Interviewer: The site mixes aromatic rings with acidic, basic and small polar side chains, so a binder has to cover greasy surface without stranding a charge. The target is a GDSL-type esterase/lipase family protein from Sphingomonas, possibly just one domain of it, and the binder is a nanobody.

The target sequence is: MRQAIAAAQIRLIEARGKKAARPDVVFLGDSITEFWLEADPWMFWPRRRNLGVSGSTTADMLIRFERDVVPLQPKILHVMGGTNDLWYGAPGPEASDSIANLVRIAERSKQLGISLILAAPPPISATAESLFASPHLYPVLVEALQRYGAAHDLVYVDYGDSLRDEHGGLRPRYTTDGVHLTRAGYHAMRQQTKQALRQLGA

The starting nanobody is: QVQLVETGGGLVQPGGSLKLSCAASGSTIGILPWGWYRQAPGKQRELVATMNFFGDTNSEDSVKGRFTISRDNAKNTVYLQMNSLKPEDTAVYYCNAEQRFPRVVEYWGQGTQVTVSS

Co-folded model of the target and the binder:
């Protein structure tokens, strides 16, 4: 019963998003954003469009921002990325190319009158770190995003605040593969997301 | 990198049951979405049942109520329980897994024959 209701709600939410010429909120990201729709479909209702795409680096996200986000003219953009960059080896010294891509999205959003929520992605669990090429750059990325957000008066969210264990990694109860979240993980993020949206009038 | 091997096919009479297995080897990242597909002679391969990242399942209308997908994460194995089999269920059955991190890669098994006949 519950699974069938959730699936029907997802289809209804997706149909409403396609009908809306201008969504109130767009979520741009990778697989962590993409799976959020199935995990917590009411987060995307009403008039909130999920543009998460598995495998997207921050460079891919910048391309998709111009191609897919700009034509929709949303009031608010939630942007969260960098996990795939860390997997492949974040380009540039100290993840600088990854950070620059996210900063470019933020600059373009400001130029276009789109309010931005800048979000640090969830941490990687200790057991998954060895699979990543540059896991040590995760705190560098987070710190750079926090500093950029503060310097530009952006709404900044560190979802790790709700998800990390005492060692800074993703809590086991919030993941099964050390990277992607359980439903409990997305539910733990919920209040931070709602608060960020309220700060921007949503 | 991931290899999928289907087992459990065979010849069965109408009304009978079979349980297919699909064992995965070589995976080191997580939970994969799973699918069971079938291809009858002269027809296109068609989706039969799916399981998403969160364990939610769905079956196509033609098999709903008769076929159930399930998994055993400890064994890296997904199953298709097929009940009330009909001659029109005769096909080669394939399992599929979709790795979505770091990039999208589909893995397919080589298939197992199911024949429903008197």
């Amino acid at each position: 019963m519950r699974q069938a209701i959730a699936a029907a709600q997802i289809r209804l939410i997706e149909a409403r998003g396609k009908k809306a010429a201008r969504p109130d909120v767009v979520f741009l990201g990778d697989s962590i954003t993409e799976f959020w729709l199935e995990a917590d479909p009411w987060m995307f209702w009403p008039r909130r469009r999920n543009l998460g795409v598995s495998g997207s680096t921050t460079a891919d996200m910048l391309i998709r921002f111009e191609r897919d986000v700009v034509p929709l003219q949303p009031k608010i953009l939630h942007v969260m990325g960098g996990t795939n960059d860390l997997w492949y080896g974040a380009p540039g010294p100290e993840a600088s190319d990854s950070i620059a891509n996210l900063v470019r999205i933020a600059e373009r959003s400001k130029q276009l009158g789109i309010s931005l929520i800048l979000a640090a992605p969830p941490p990687i669990s200790a057991t998954a770190e060895s699979l990543f090429a540059s896991p040590h750059l995760y705190p560098v990325l987070v710190e750079a995003l926090q500093r950029y957000g503060a310097a530009h008066d952006l709404v900044y969210v560190d979802y790790g605040d709700s998800l990390r264990d005492e060692h800074g990694g993703l809590r086991p109860r919030y993941t099964t593969d050390g990277v992607h979240l359980t439903r409990a993980g997305y539910h733990a993020m919920r209040q931070q997301t709602k608060q960020a949206l309220r700060q921007l009038g949503a | 990198q991931v290899q999928l091997v289907e087992t459990g096919g065979g010849l069965v009479q109408p009304g009978g049951s079979l349980k297919l297995s699909c064992a995965a080897s070589g995976s080191t990242i997580g939970i994969l979405p799973w699918g069971w597909y079938r291809q009858a002679p002269g027809k296109q391969r068609e989706l039969v049942a799916t399981m998403n990242f969160f364990g939610d399942t769905n079956s196509e209308d033609s098999v709903k109520g008769r076929f159930t997908i399930s998994r055993d994460n400890a064994k890296n194995t997904v199953y298709l329980q097929m009940n009330s089999l009909k001659p029109e269920d005769t096909a080669v059955y394939y399992c599929n897994a979709e790795q979505r991190f770091p990039r999208v890669v589909e893995y397919w098994g080589q298939g197992t024959q199911v024949t429903v006949s008197s």

What are we working from?

Designer: Every structure and binding outcome here is a computational prediction, not an assay result. Numbering runs sequentially along each chain, with no antibody scheme. The nanobody meets the target through its three loops, CDR1, CDR2 and CDR3. Each variant is compared with the baseline, meaning the best design so far.

Interviewer: What does the swap Phe101Asp, in CDR3, do to target engagement?

Designer: Probably little, so the baseline stays. Phe101 lies against the target's Thr83, Asn84, Trp87, Phe132, Val179 and His180. Aspartate keeps only the His180 packing, but hydrogen-bonds to the target's Ser31, His180 and Gly55 backbone. The pose shifts, and the binder's Gly30 backbone bonds to target Asp177. Polar bonds in a new pose may offset the lost packing.

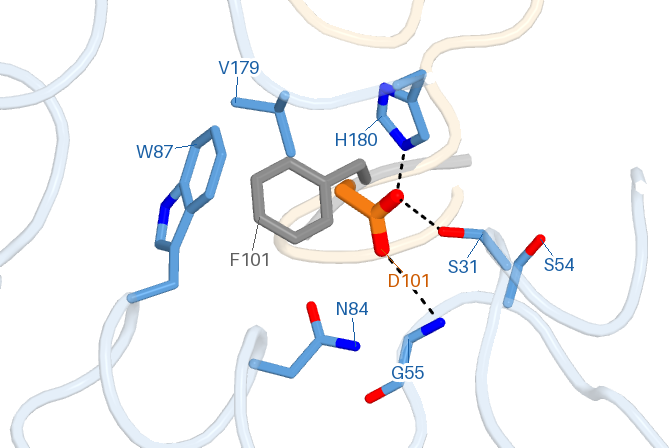
Phe101Asp, with the old side chain gray, the new one orange and target residues, including Ser31, Trp87 and His180, blue. Throughout, dashed lines are the polar contacts of just the one model drawn; the text goes by what most predictions agree on, which may be fewer bonds.

Interviewer: Does Phe53Leu, in CDR2, bind more or less avidly than the baseline?

Designer: About equally, by prediction, and it isn't kept. Leucine rests on the target's Phe35 as phenylalanine does, and the bond from binder Gly30 to target Asp177 appears again. That contact apparently doesn't require a ring.

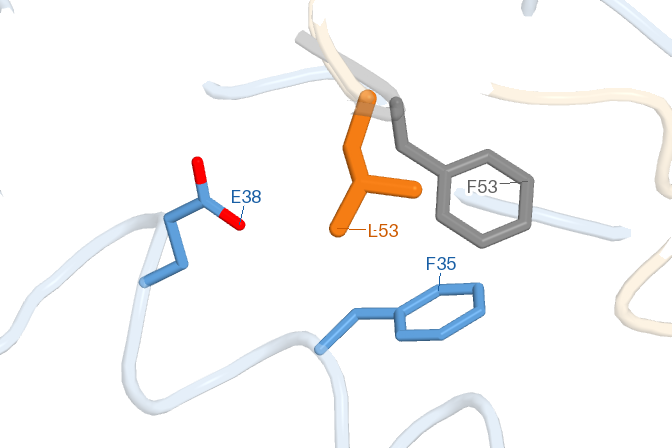
Phe53Leu beside the target's Phe35 and Glu38.

Interviewer: With Leu32Arg, in CDR1, is binding tightened or loosened?

Designer: Tightened, in the model, and this becomes the baseline. Leucine has no steady target contact, whereas arginine leans on the target's Phe35 and forms a salt bridge with its Glu38. Elsewhere, binder Ile29 reaches target Val179, and the backbones of binder Gly30 and Arg100 bond to target Asp177 and Ser54 respectively. The gain could come from the side chain itself or from the loops seating better.

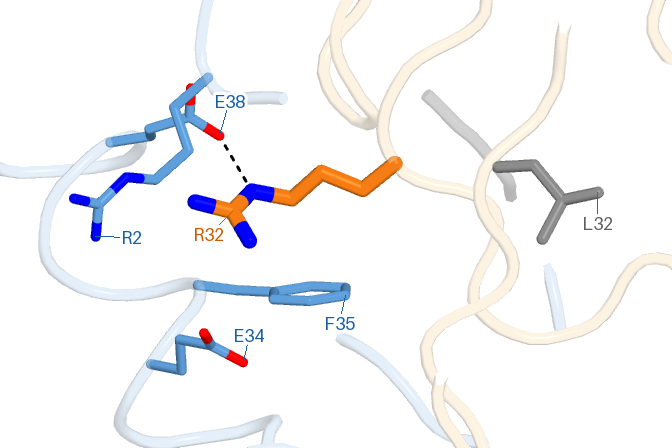
Leu32Arg near the target's Glu34, Phe35 and Glu38, with the old binder laid onto the new pose.

Interviewer: Up, down or flat: binding after Thr28Leu, also in CDR1?

Designer: Predicted up, so Leu28 joins Arg32 in the baseline. Threonine has no lasting contact, and leucine only grazes the target's Asp177, while the binder's Arg100 loses its backbone bond to target Ser54. These contacts don't explain the improvement.

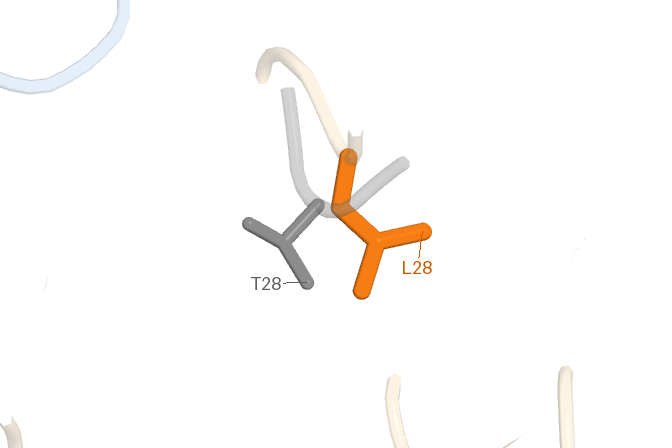
Thr28Leu, with no target residue close enough to be drawn.

Interviewer: How does Asn58Tyr, in CDR2, change binding?

Designer: It leaves predicted binding about as is, and we keep asparagine. Neither residue touches the target steadily, so the added ring seems to have nothing to work on.

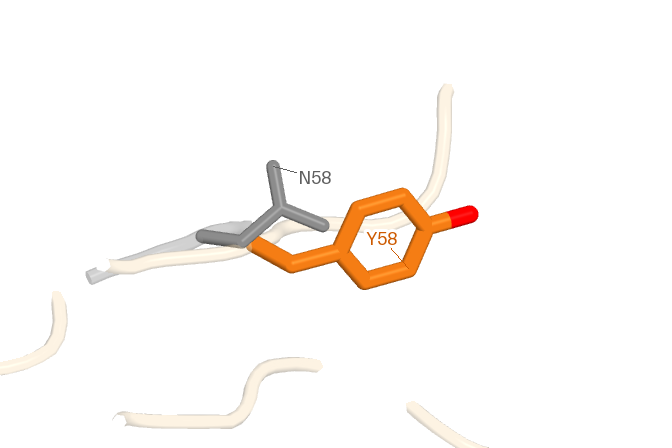
Asn58Tyr, with no target residue near enough to be shown.

Interviewer: Predict the consequence of Asn52Tyr, in the same loop.

Designer: Probably far weaker engagement, so it is dropped. Asn52 fits against the target's Glu38 and hydrogen-bonds to it. Tyrosine loses that bond and merely brushes target Glu38 and Ala7, and the neighbouring binder Phe53 comes away from target Asp177. I infer that a short amide suits this acid, while a bulky ring disturbs the loop's fit.

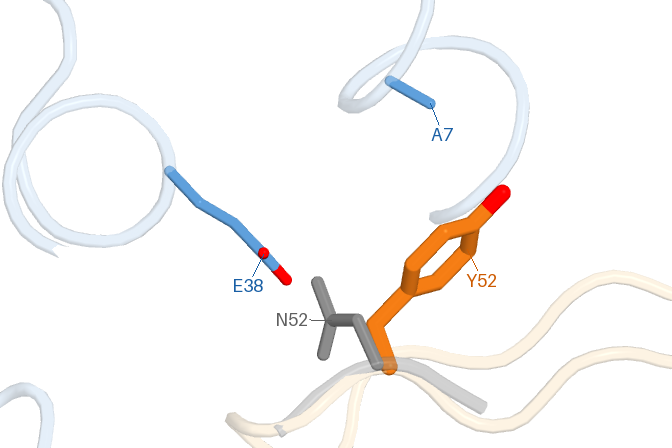
Asn52Tyr near the target's Ala7 and Glu38, with the old binder laid onto the new pose.

Interviewer: Is the Ser27Ala variant, in CDR1, more or less avid?

Designer: About equally avid in the prediction, and the baseline stands. Serine only skims the target's Leu131, and alanine has no steady contact. There seems to be little to lose at this edge.

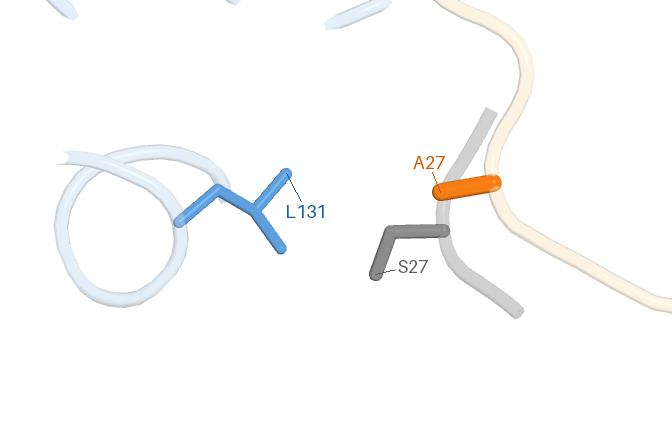
Ser27Ala beside the target's Leu131.

Interviewer: Does Ile29Val, further along CDR1, tighten or loosen binding?

Designer: It loosens it, by the look of the model, so isoleucine stays. Ile29 spans the target's Trp87, Asp177 and Val179, while valine, one carbon shorter, holds only Val179. The backbones of binder Arg100 and Pro102 gain bonds to target Ser54 and Gly55 respectively, but those apparently don't make up for the lost reach.

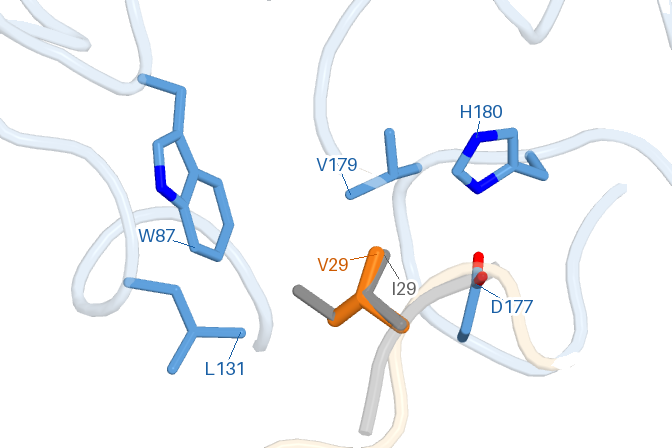
Ile29Val among the target's Trp87, Leu131, Asp177 and Val179.

Interviewer: Back at position 27, is binding up, down or flat after Ser27Asn?

Designer: Predicted flat, and serine remains. Asparagine lightly touches the target's Trp87 as well as Leu131, and binder Arg103 gains a hydrogen bond to target Tyr88. With serine, alanine and asparagine all faring alike, this position looks tolerant of small side chains.

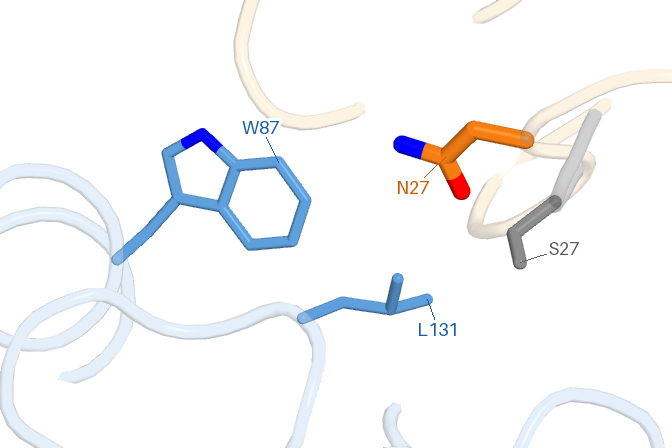
Ser27Asn beside the target's Trp87 and Leu131.

Interviewer: Briefly, what does Asp56Tyr, in CDR2, do to binding?

Designer: It erodes predicted binding and isn't carried forward. Asp56 forms a salt bridge with the target's Arg183. Tyrosine hydrogen-bonds to that arginine and lies against it and target Ala6, but carries no charge. Binder Arg32 gains packing on target Glu38, while binder Asn52 loses its bond to that acid. Losing the charge pair, the Asn52 bond or both probably outweighs the extra packing.

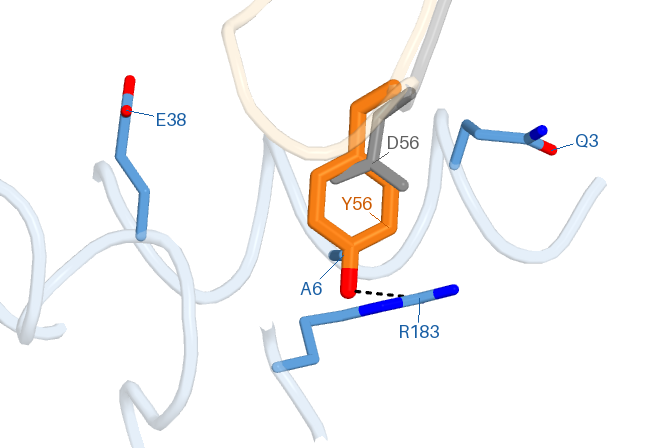
Asp56Tyr near the target's Ala6, Glu38 and Arg183, with the old binder laid onto the new pose.

Interviewer: What consequence do you expect from Arg100Glu, in CDR3?

Designer: Probably weaker engagement, so arginine stays. Arg100 makes a salt bridge with the target's Glu34, rests on its Phe35 and Ser54, and hydrogen-bonds to that serine. Glutamate still touches Phe35 and bonds to Ser54 through its backbone, but it puts a negative charge close to Glu34. Turning attraction into repulsion is the likely cost.

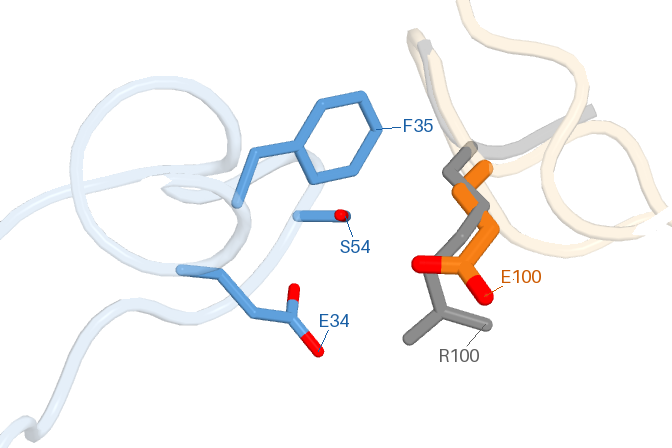
Arg100Glu beside the target's Glu34, Phe35 and Ser54.

Interviewer: Does Pro102Phe, in that same loop, bind more or less avidly?

Designer: Far less avidly, the prediction says, and it is set aside. Proline sits against the target's Trp87 and Tyr88, and phenylalanine keeps only Trp87. Binder Arg100 also loses its hold on target Ser54, and binder Phe101 leaves target Asn84, though it gains a backbone bond to target Gly55. Proline restricts the backbone, so it may hold CDR3 in a shape that serves its neighbours too.

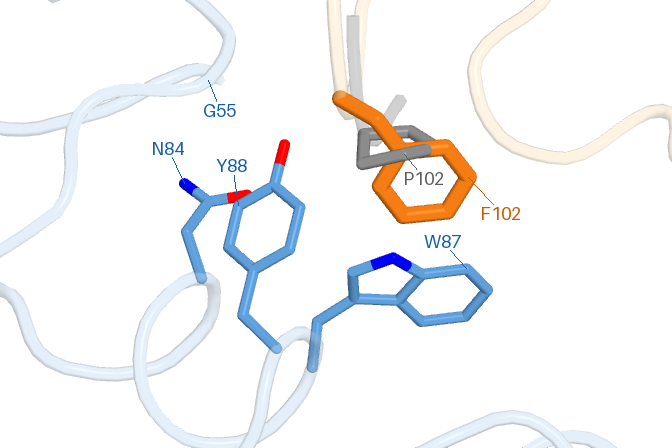
Pro102Phe near the target's Asn84, Trp87 and Tyr88.

Interviewer: With Ile29Pro, in CDR1, is binding tightened or loosened?

Designer: Greatly loosened, going by the model, so the baseline is unchanged. Proline gives up the target's Trp87, Asp177 and Val179 and rests on Leu131 instead. The binder's Thr57 backbone picks up a bond to target Gln3. Like valine, proline seems to lack isoleucine's reach, and its ring may also bend the loop.

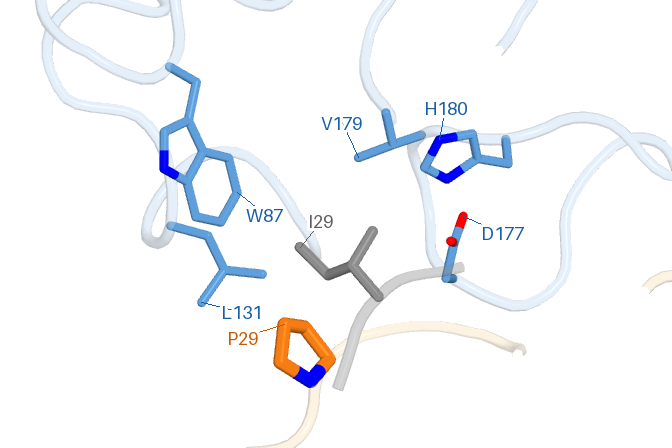
Ile29Pro among the target's Trp87, Leu131, Asp177 and Val179.

Interviewer: Up, down or flat after Arg32Ser, in CDR1?

Designer: Up, by prediction, and Ser32 replaces arginine in the baseline, alongside Leu28. Serine keeps the contact with the target's Phe35 but gives up the salt bridge to its Glu38, so that bridge appears dispensable. Both replacements for the original leucine are polar and touch Phe35, which may be what matters. The contacts don't show why serine does better than arginine.

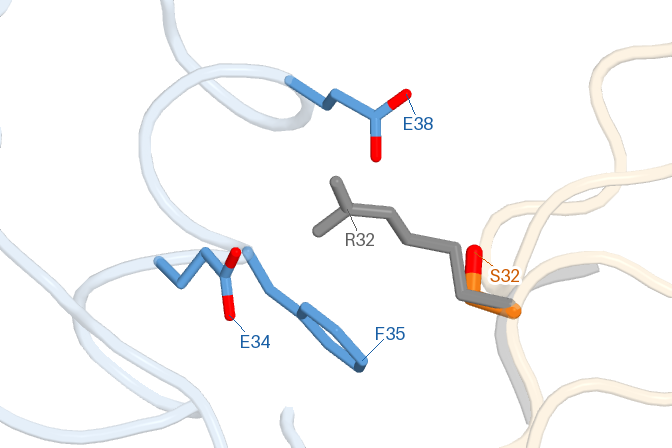
Arg32Ser near the target's Glu34, Phe35 and Glu38.

Interviewer: How does Phe53His, in CDR2, change binding?

Designer: It leaves expected binding much as is, and phenylalanine stays. In this baseline, Phe53 lies against the target's Phe35, Asp177 and His180. Histidine keeps Phe35 and His180, loses Asp177, and hydrogen-bonds to the backbone of target Leu181. That looks like an even trade. All the residues tried here maintain contact with Phe35.

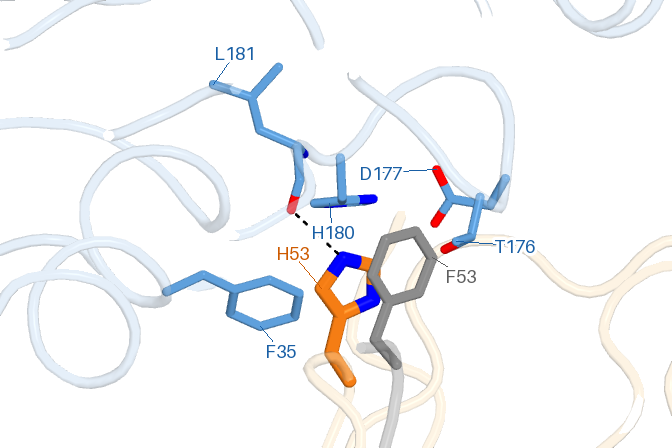
Phe53His among the target's Phe35, Asp177, His180 and Leu181.

Interviewer: Predict the consequence of Phe101Lys, in CDR3.

Designer: Probably weaker engagement, so it isn't kept. Lysine hydrogen-bonds to the target's Asn84 and still touches Val179 and His180, but loses Thr83, Trp87 and Phe132. Binder Arg100 also loses its bond to target Ser54. Aspartate roughly breaks even here on the earlier baseline, so a ring isn't the only option. Lysine's polar bonding may simply repay less of the lost packing.

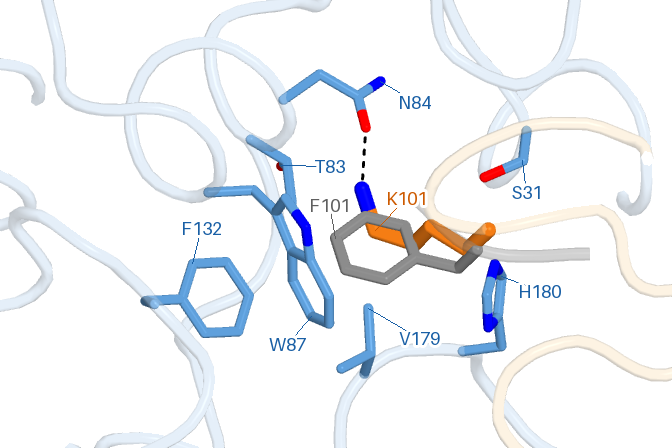
Phe101Lys among the target's Asn84, Trp87, Phe132, Val179 and His180.

Interviewer: Which design comes out best overall?

Designer: The one carrying Thr28Leu and Leu32Ser, the latter reached by way of arginine. It is predicted to bind far better than the start, and its modelled interface is a confident one.

Its sequence is: QVQLVETGGGLVQPGGSLKLSCAASGSLIGISPWGWYRQAPGKQRELVATMNFFGDTNSEDSVKGRFTISRDNAKNTVYLQMNSLKPEDTAVYYCNAEQRFPRVVEYWGQGTQVTVSS

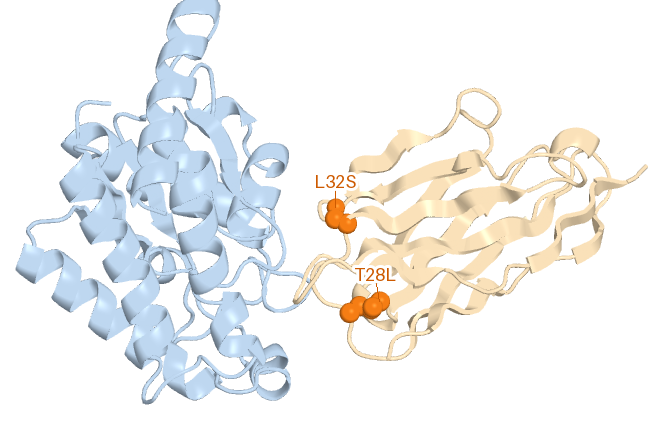
The whole final complex, with the target pale blue, the binder pale orange and the side chains that differ from the start as orange spheres.

Interviewer: So what does this target want from a binder?

Designer: The predictions favor well-fitted hydrophobic contacts flanked by matched polar ones. Around the target's Trp87, they favor the binder's Ile29 for its reach, Pro102 for its compact, rigid ring and Phe101 for broad packing. Binder Phe54 also covers a wide patch, from target Phe35 to Tyr186, though no variant tests it. The polar partners are a positive Arg100 for target Glu34, a negative Asp56 for target Arg183 and a short hydrogen-bonding Asn52 for target Glu38.

They also favor a small polar serine at binder position 32 and, for unclear reasons, leucine at 28. Position 53 accepts varied side chains that touch target Phe35, while 27 and 58 seem indifferent to the swaps tried. They argue against shortening Ile29, putting bulky rings at 52 or 102, removing the charge at 56, reversing it at 100, or placing lysine at 101.